# A helical minibinder for a Pseudomonas DUF2383 protein

The surface we are looking at is a helical stretch of a DUF2383 domain-containing protein from Pseudomonas. Leucines, alanines and a tyrosine offer greasy patches, with arginines and a serine set among them. A 75-residue minibinder lays two helices across it. All the structures and binding effects here come from computation rather than measurement, and they may be mistaken.

The target sequence: MNDKTHTLNELIEITRDGERFYRHALGEVKSPELRQVFEEMAQVKNAVIQALAVKVAAGDEHPAQGGTLSGRLREAYADARAGLASDKDATYIVQLEATEDRILAAYEDALKEADADVQALLGIELPKIRACHARMSALKKSLA

The starting binder: GKSLAELERELAELLRRHERQSDKFDRLIENFEENPDAPPEERARAAEKALRYTRAALAMGREKARLEAQIAAAQ

Predicted starting complex, target first:
Amino acid sequence: MNDKTHTLNELIEITRDGERFYRHALGEVKSPELRQVFEEMAQVKNAVIQALAVKVAAGDEHPAQGGTLSGRLREAYADARAGLASDKDATYIVQLEATEDRILAAYEDALKEADADVQALLGIELPKIRACHARMSALKKSLA
Amino acid sequence: GKSLAELERELAELLRRHERQSDKFDRLIENFEENPDAPPEERARAAEKALRYTRAALAMGREKARLEAQIAAAQ
Repeated sequence: MNDKTHTLNELIEITRDGERFYRHALGEVKSPELRQVFEEMAQVKNAVIQALAVKVAAGDEHPAQGGTLSGRLREAYADARAGLASDKDATYIVQLEATEDRILAAYEDALKEADADVQALLGIELPKIRACHARMSALKKSLA
Repeated sequence: GKSLAELERELAELLRRHERQSDKFDRLIENFEENPDAPPEERARAAEKALRYTRAALAMGREKARLEAQIAAAQ
């Protein structure tokens, strides 16, 4: 597996962590408006994953099919945090915003060492990731 | 039974214990992520420890619910 494929598959995996966490949290939160936001976020993550996967497959390599183990562990512990919280919905917002921080950092790190080919792809996809991060950051800020 | 003041003290202590454990969980996961090349058995032990923290935290949630019910009944 070449460096480009390794980088893209790491991004697929962490982005998939986000998609799965949004879909899990969608089933846990009470606010219908929040369910709508989480579904939209999961859909954006899925679309970005598909774009990255197409690029990996175009290089005759296998796109990552899963997320990370640490992402699954963080997701499970988020339910435990929600169980102690007075505001369950707020807890998921905070944890998903933290997840968006980690995702954005991974994309920005990948861009630092990207060749021109990956830079062009991330030029299309990174604005979507930044928008997701900004939206969740605003939601977290609105909890104050 | 326990007084309202005693129940409220127990709840505050429970919340502090949970916060400390959550900090330990976060550090454990960060270390796990920083060491992707660690031997598979070491990674498995870290994941098992993370699951133990999760089970303990869920139990604290159930204890919180019991204390809150007792506090409500004492008011």

The site runs from the target's Leu69 and Ser70, through Leu73, Arg74 and Tyr77, to Ala80, Arg81 and Leu84. Mutations are always in the binder. Each mutant is built on and compared with the baseline, the best design so far.

## Around the target's Tyr77

We begin with Ser22Phe, Glu30Pro, Tyr53Ala and Lys64Ile. Ser22 hydrogen-bonds to the target's Tyr77, Glu30 and Tyr53 graze its Arg74 and Tyr77 respectively, and Lys64 rests on its Leu84. This mutant scores far below the baseline. Phe22 spreads over the target's Tyr77, Ala80 and Arg81, but the hydrogen bonds from binder positions 21 and 22 disappear. The bulky ring may crowd the interface, and proline may disturb the first helix.

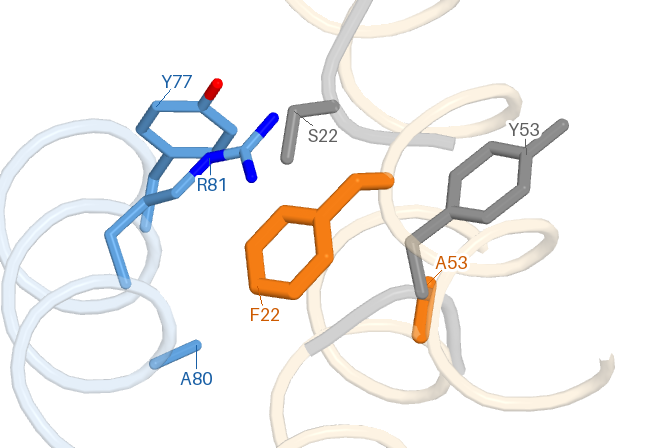
Ser22Phe and Tyr53Ala near the target's Tyr77, Ala80 and Arg81, with old side chains gray, new ones orange and target residues blue. In every panel, a dashed line is a polar contact in that particular model; the discussion ignores those that don't recur across predictions.

Next come Phe25Leu, Phe32Trp, Leu51Met and Tyr53Leu. Phe25 lies against the target's Leu73, Arg74 and Tyr77, Phe32 covers its Leu69 and Ser70, Leu51 meets its Leu73, and Tyr53 brushes its Tyr77. Predicted affinity is much lower. The model cannot place this binder reliably, so we have no contacts to read. Losing the central ring at 25 is one plausible cause.

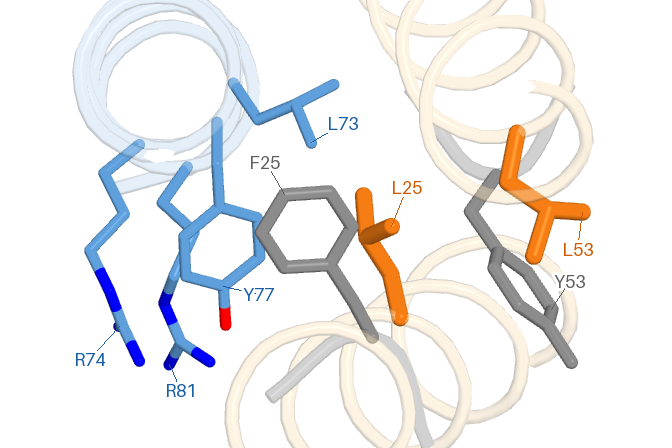
Phe25Leu and Tyr53Leu beside the target's Leu73, Arg74, Tyr77 and Arg81.

Now take Ser22Leu with Phe25Tyr, changing two residues that both touch the target's Tyr77. The pair is predicted to diminish binding. Leu22 reaches as far as the target's Leu84, while Tyr25 keeps Tyr77 but lets go of Leu73 and Arg74. The binder's Asp26 switches its salt bridge from the target's Arg81 to Arg74. Either the added bulk or the new hydroxyl could be shifting the helix.

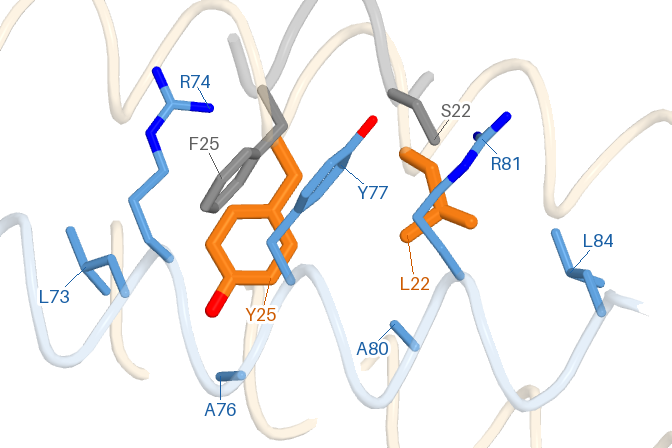
Ser22Leu and Phe25Tyr with the target's Leu73, Arg74, Tyr77, Arg81 and Leu84.

## Along the helix, from Leu69 to Leu84

Consider Asp26Ile, Phe32Met, Glu33Asp and Thr54Ser. Asp26 pairs with the target's Arg81, Phe32 covers its Leu69 and Ser70, Glu33 bonds to its Ser70 and Arg74, and Thr54 sits on its Ala76 and Tyr77. The combination is predicted to be severely damaging. Asp33 keeps both polar links and Met32 finds the target's Leu73, but Ile26 cannot form a salt bridge and Ser54 loses the target's Ala76. Those losses may contribute, though none is tested alone.

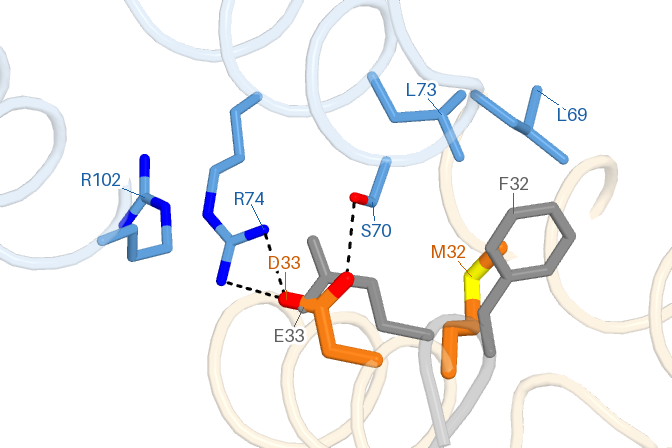
Glu33Asp and Phe32Met near the target's Leu69, Ser70, Leu73 and Arg74.

Ala57Leu enlarges a small residue that sits against the target's Tyr77. By the model, this mutant is less likely to bind. Leu57 adds contacts with the target's Ala80, Arg81 and Leu84, yet the binder's Phe25 comes away from the target's Leu73. Perhaps the larger side chain props the surfaces apart. Touching more of the target does not guarantee a better fit.

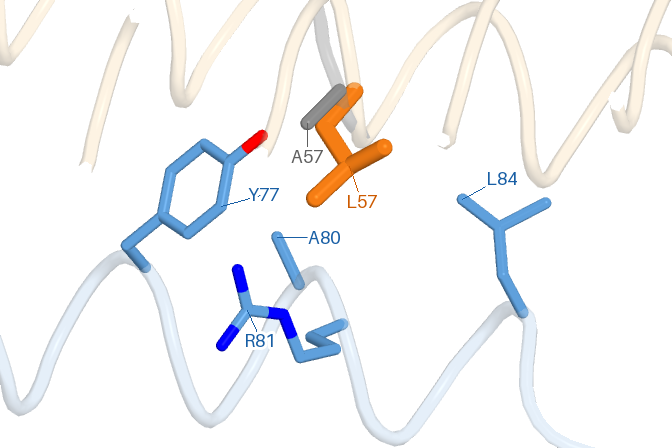
Ala57Leu among the target's Tyr77, Ala80, Arg81 and Leu84.

Phe32Tyr adds a hydroxyl to the ring covering the target's Leu69 and Ser70. It is predicted to boost binding, and it becomes the baseline. Tyr32 stays on Ser70, leaves Leu69 and shows no new hydrogen bond to the target, so the contacts do not explain the gain. A more polar ring may simply suit this edge of the site.

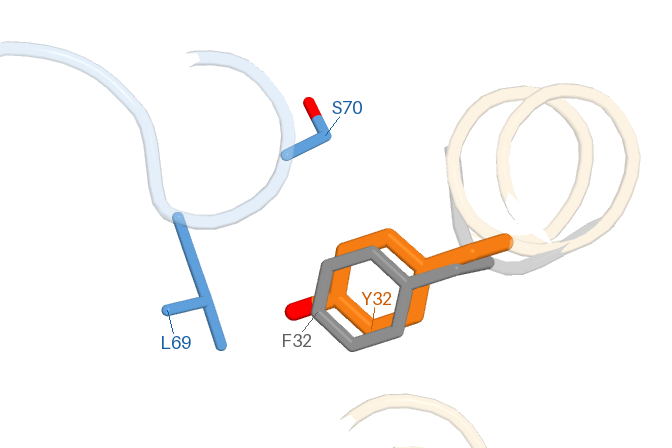
Phe32Tyr next to the target's Leu69 and Ser70.

On the binder's second helix we have Ala47Met, Leu51Phe, Ala57Ser and Lys64Pro. Ala47 skims the target's Leu69 and Leu73, while Leu51, Ala57 and Lys64 rest on its Leu73, Tyr77 and Leu84 respectively. Predicted affinity falls sharply. Met47 settles onto both nearby leucines and Ser57 hydrogen-bonds to Tyr77, but the binder's Ala50 and Met60 lose their target contacts. Proline lacks the backbone NH that a helix relies on, which makes Pro64 a reasonable suspect.

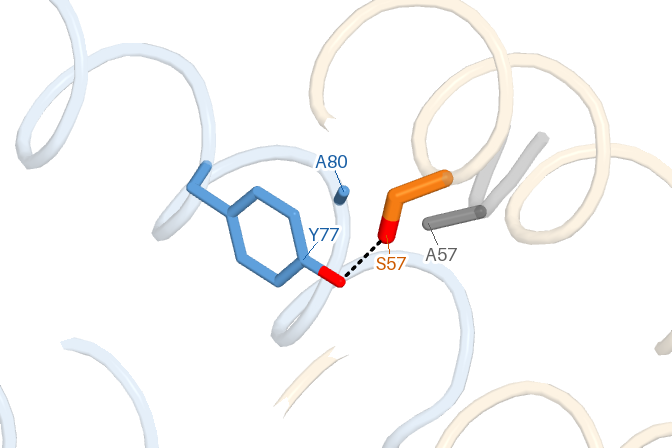
Ala57Ser beside the target's Tyr77 and Ala80.

## The rim of the interface

Glu68Asp shortens an acidic side chain that has no lasting contact with the target. The change is predicted to be tolerated, scoring about level with the baseline, and we keep Glu68. Aspartate makes no lasting contact either and carries the same charge, which probably explains the indifference.

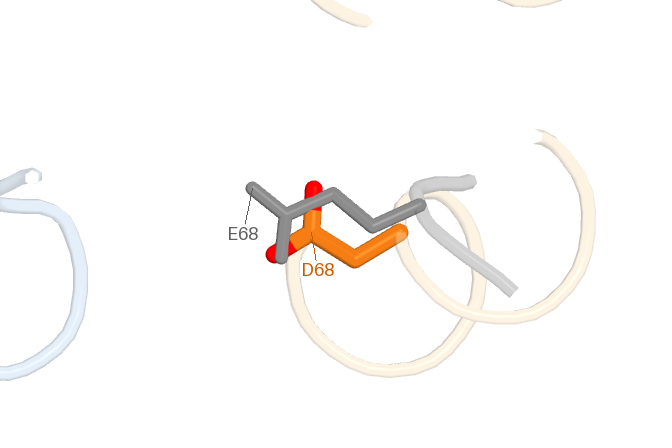
Glu68Asp, with no target residue close enough to be drawn.

Glu33Phe replaces the acid that hydrogen-bonds to the target's Ser70 and forms a salt bridge with its Arg74. The mutant scores below the baseline. Phe33 lies on the target's Leu69, Ser70 and Leu73, the binder's Glu34 takes over the salt bridge, and its Tyr32 loses contact with Ser70. Greasy contact seems a poor trade for a carboxylate that serves both a hydroxyl and a positive charge.

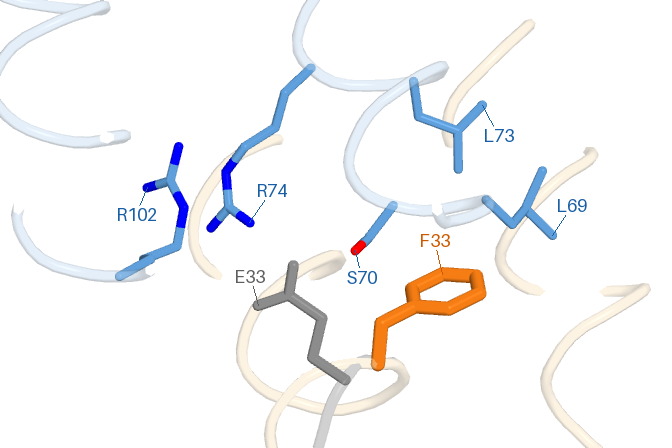
Glu33Phe with the target's Leu69, Ser70, Leu73 and Arg74.

## The middle of the site and its flanks

Ser22Phe returns, now with Thr54Phe. Ser22 bonds to the target's Tyr77, and Thr54 touches that ring and Ala76. By the model, the mutant is much less likely to bind. Both new rings reach Tyr77, with Phe22 also on the target's Arg81 and Phe54 on its Ala76 and Ala80. Meanwhile the binder's Gln21, Leu51 and Leu58 lose their interactions, suggesting there is too little room here.

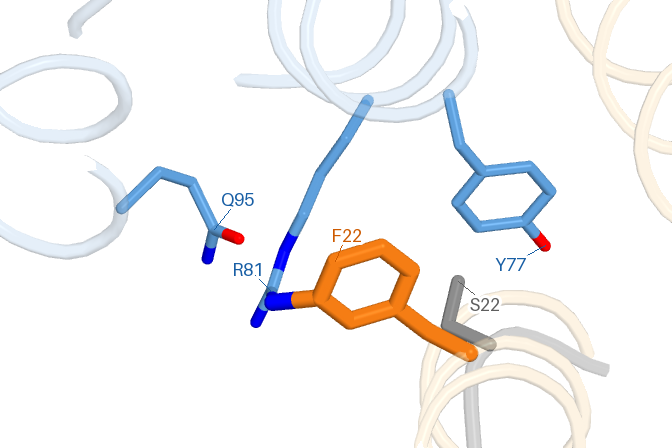
Ser22Phe near the target's Tyr77, Arg81 and Gln95.

Now we combine Ser22Ala, Glu30Asp, Leu58Phe and Glu68Asp. Ser22 has its hydrogen bond to the target's Tyr77, Glu30 grazes its Arg74, Leu58 lies on its Ala80, and Glu68 stands clear. The set is predicted to be advantageous, and all four mutations enter the baseline. Asp30 forms a salt bridge with Arg74, Phe58 covers the target's Asp79 as well as Ala80, and Ala22 only brushes its Tyr77 and Arg81. Since Glu68Asp was neutral alone, the gain probably lies among the other three.

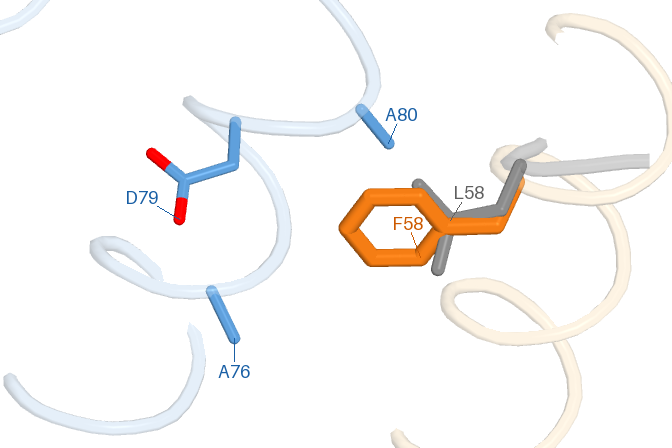
Leu58Phe over the target's Ala76, Asp79 and Ala80.

Ala22Val and Ala57Ile put branched side chains in place of two alanines that touch the target's Tyr77, Ala22 only lightly. Together they are predicted to diminish binding greatly. Val22 presses on the target's Tyr77 and Arg81, and Ile57 on its Tyr77 and Ala80. The binder's Asp26 loses its salt bridge to Arg81, and its Phe25 leaves the target's Arg74. Again, bulk around the tyrosine appears to displace useful neighbors.

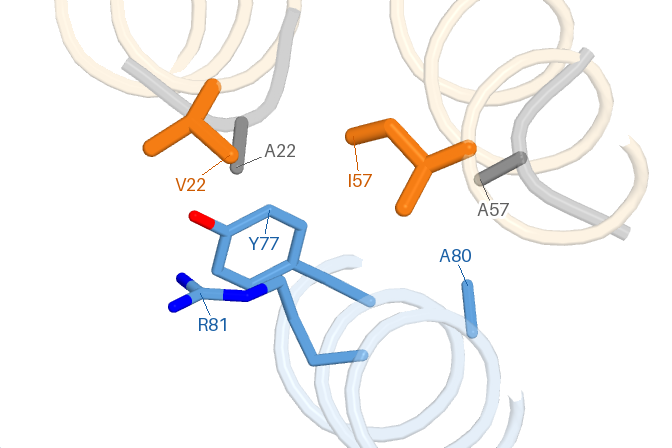
Ala57Ile and Ala22Val around the target's Tyr77, Ala80 and Arg81.

Then we have Gln21Glu and Ile29Met. Gln21 hydrogen-bonds to the target's Tyr77, and Ile29 rests on its Leu73 and Arg74. Predicted affinity is higher, so both are carried forward. Met29 keeps those contacts and adds the target's Ser70, while the binder's His18 gains contact with Tyr77. Glu21 hardly reaches that tyrosine, so the old hydrogen bond seems dispensable. Flexible methionine may follow the surface better, although we cannot divide the credit.

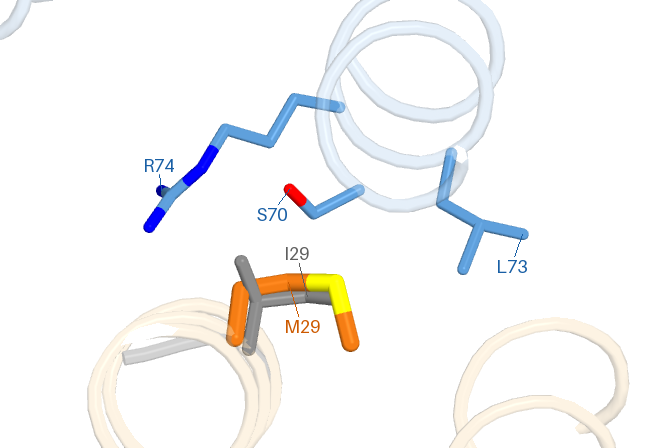
Ile29Met against the target's Ser70, Leu73 and Arg74.

The next mutant carries Leu15Phe, Ala47Leu, Tyr53Phe and Phe58Glu. Leu15 skims the target's Leu84, Ala47 its Leu69 and Leu73, and Tyr53 its Tyr77, while Phe58 covers its Asp79 and Ala80. This one scores below the baseline. The first three positions remain marginal, Glu58 scarcely meets Ala80, and the binder's His18 and Thr54 lose Tyr77. Swapping a ring for an acid near the acidic Asp79 is a likely cost.

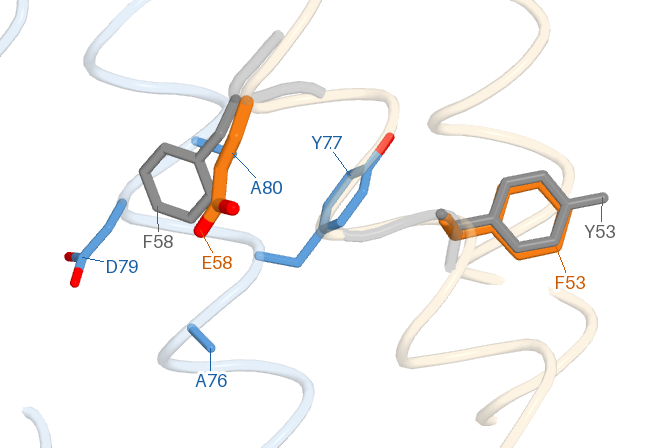
Phe58Glu and Tyr53Phe near the target's Ala76, Tyr77, Asp79 and Ala80.

## Over the target's Leu73 and Arg74

Take Met29Trp with Thr54Met. Met29 spans the target's Ser70, Leu73 and Arg74, and Thr54 sits on its Ala76 and Tyr77. The pair is predicted to be highly damaging. No dependable arrangement of the complex emerges. Both replacements are larger, so crowding is plausible, but we cannot say which matters more.

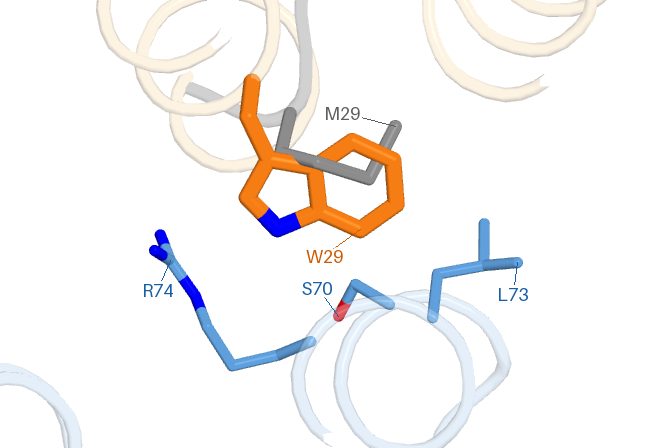
Met29Trp with the target's Ser70, Leu73 and Arg74.

Phe25Asp puts an acid in place of the ring lying across the target's Leu73, Arg74 and Tyr77. By the model, binding becomes far less likely, and the binder's position is left uncertain. Despite the arginines nearby, this spot probably needs broad hydrophobic cover, which a short, charged side chain cannot supply.

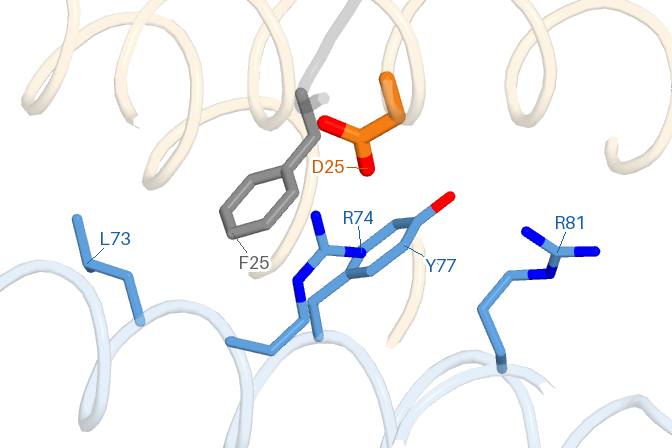
Phe25Asp among the target's Leu73, Arg74, Tyr77 and Arg81.

## What this surface asks of a binder

The best design carries Gln21Glu, Ser22Ala, Ile29Met, Glu30Asp, Phe32Tyr, Leu58Phe and Glu68Asp. It scores far above the starting binder, and its interface is modelled with confidence.

Its sequence: GKSLAELERELAELLRRHEREADKFDRLMDNYEENPDAPPEERARAAEKALRYTRAAFAMGREKARLDAQIAAAQ

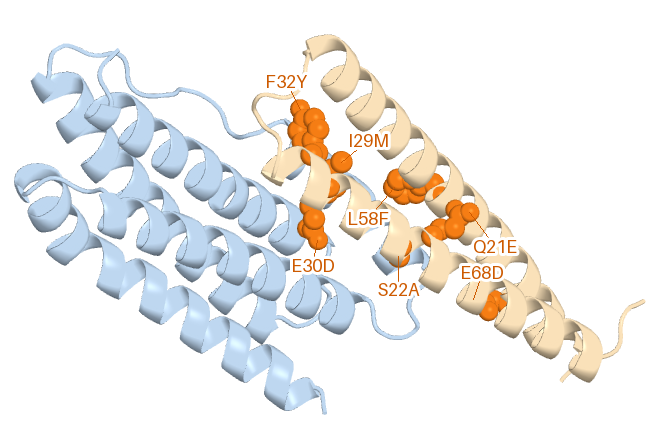
The final complex, with the target pale blue, the binder pale orange and side chains that differ from the start as orange spheres.

The predictions favor a hydrophobic center, with the binder's Phe25 across the target's Leu73, Arg74 and Tyr77, and a flexible Met29 alongside. Ala50 and Leu51 also meet Leu73, while His18, Met60 and Lys64 cover the target's Leu84.

Around the target's Tyr77, they favor small binder residues: Ala22, Thr54 and Ala57. In the final model, Ala22 lies close enough for its backbone to hydrogen-bond to that tyrosine. Every mutant with a bulky side chain at one of these positions scores lower, although only Ala57Leu is tested alone.

On the flanks, they favor acids facing the target's arginines: Asp26 for Arg81, and Asp30 and Glu33 for Arg74, with Glu33 also bonding to the target's Ser70. Binder rings suit the edges, with Tyr32 on Ser70 and Phe58 on the target's Asp79 and Ala80.

The changes to avoid, by these predictions, are replacing Phe25, crowding the target's Tyr77, trading paired acids for greasy side chains and, more tentatively, putting proline into either helix.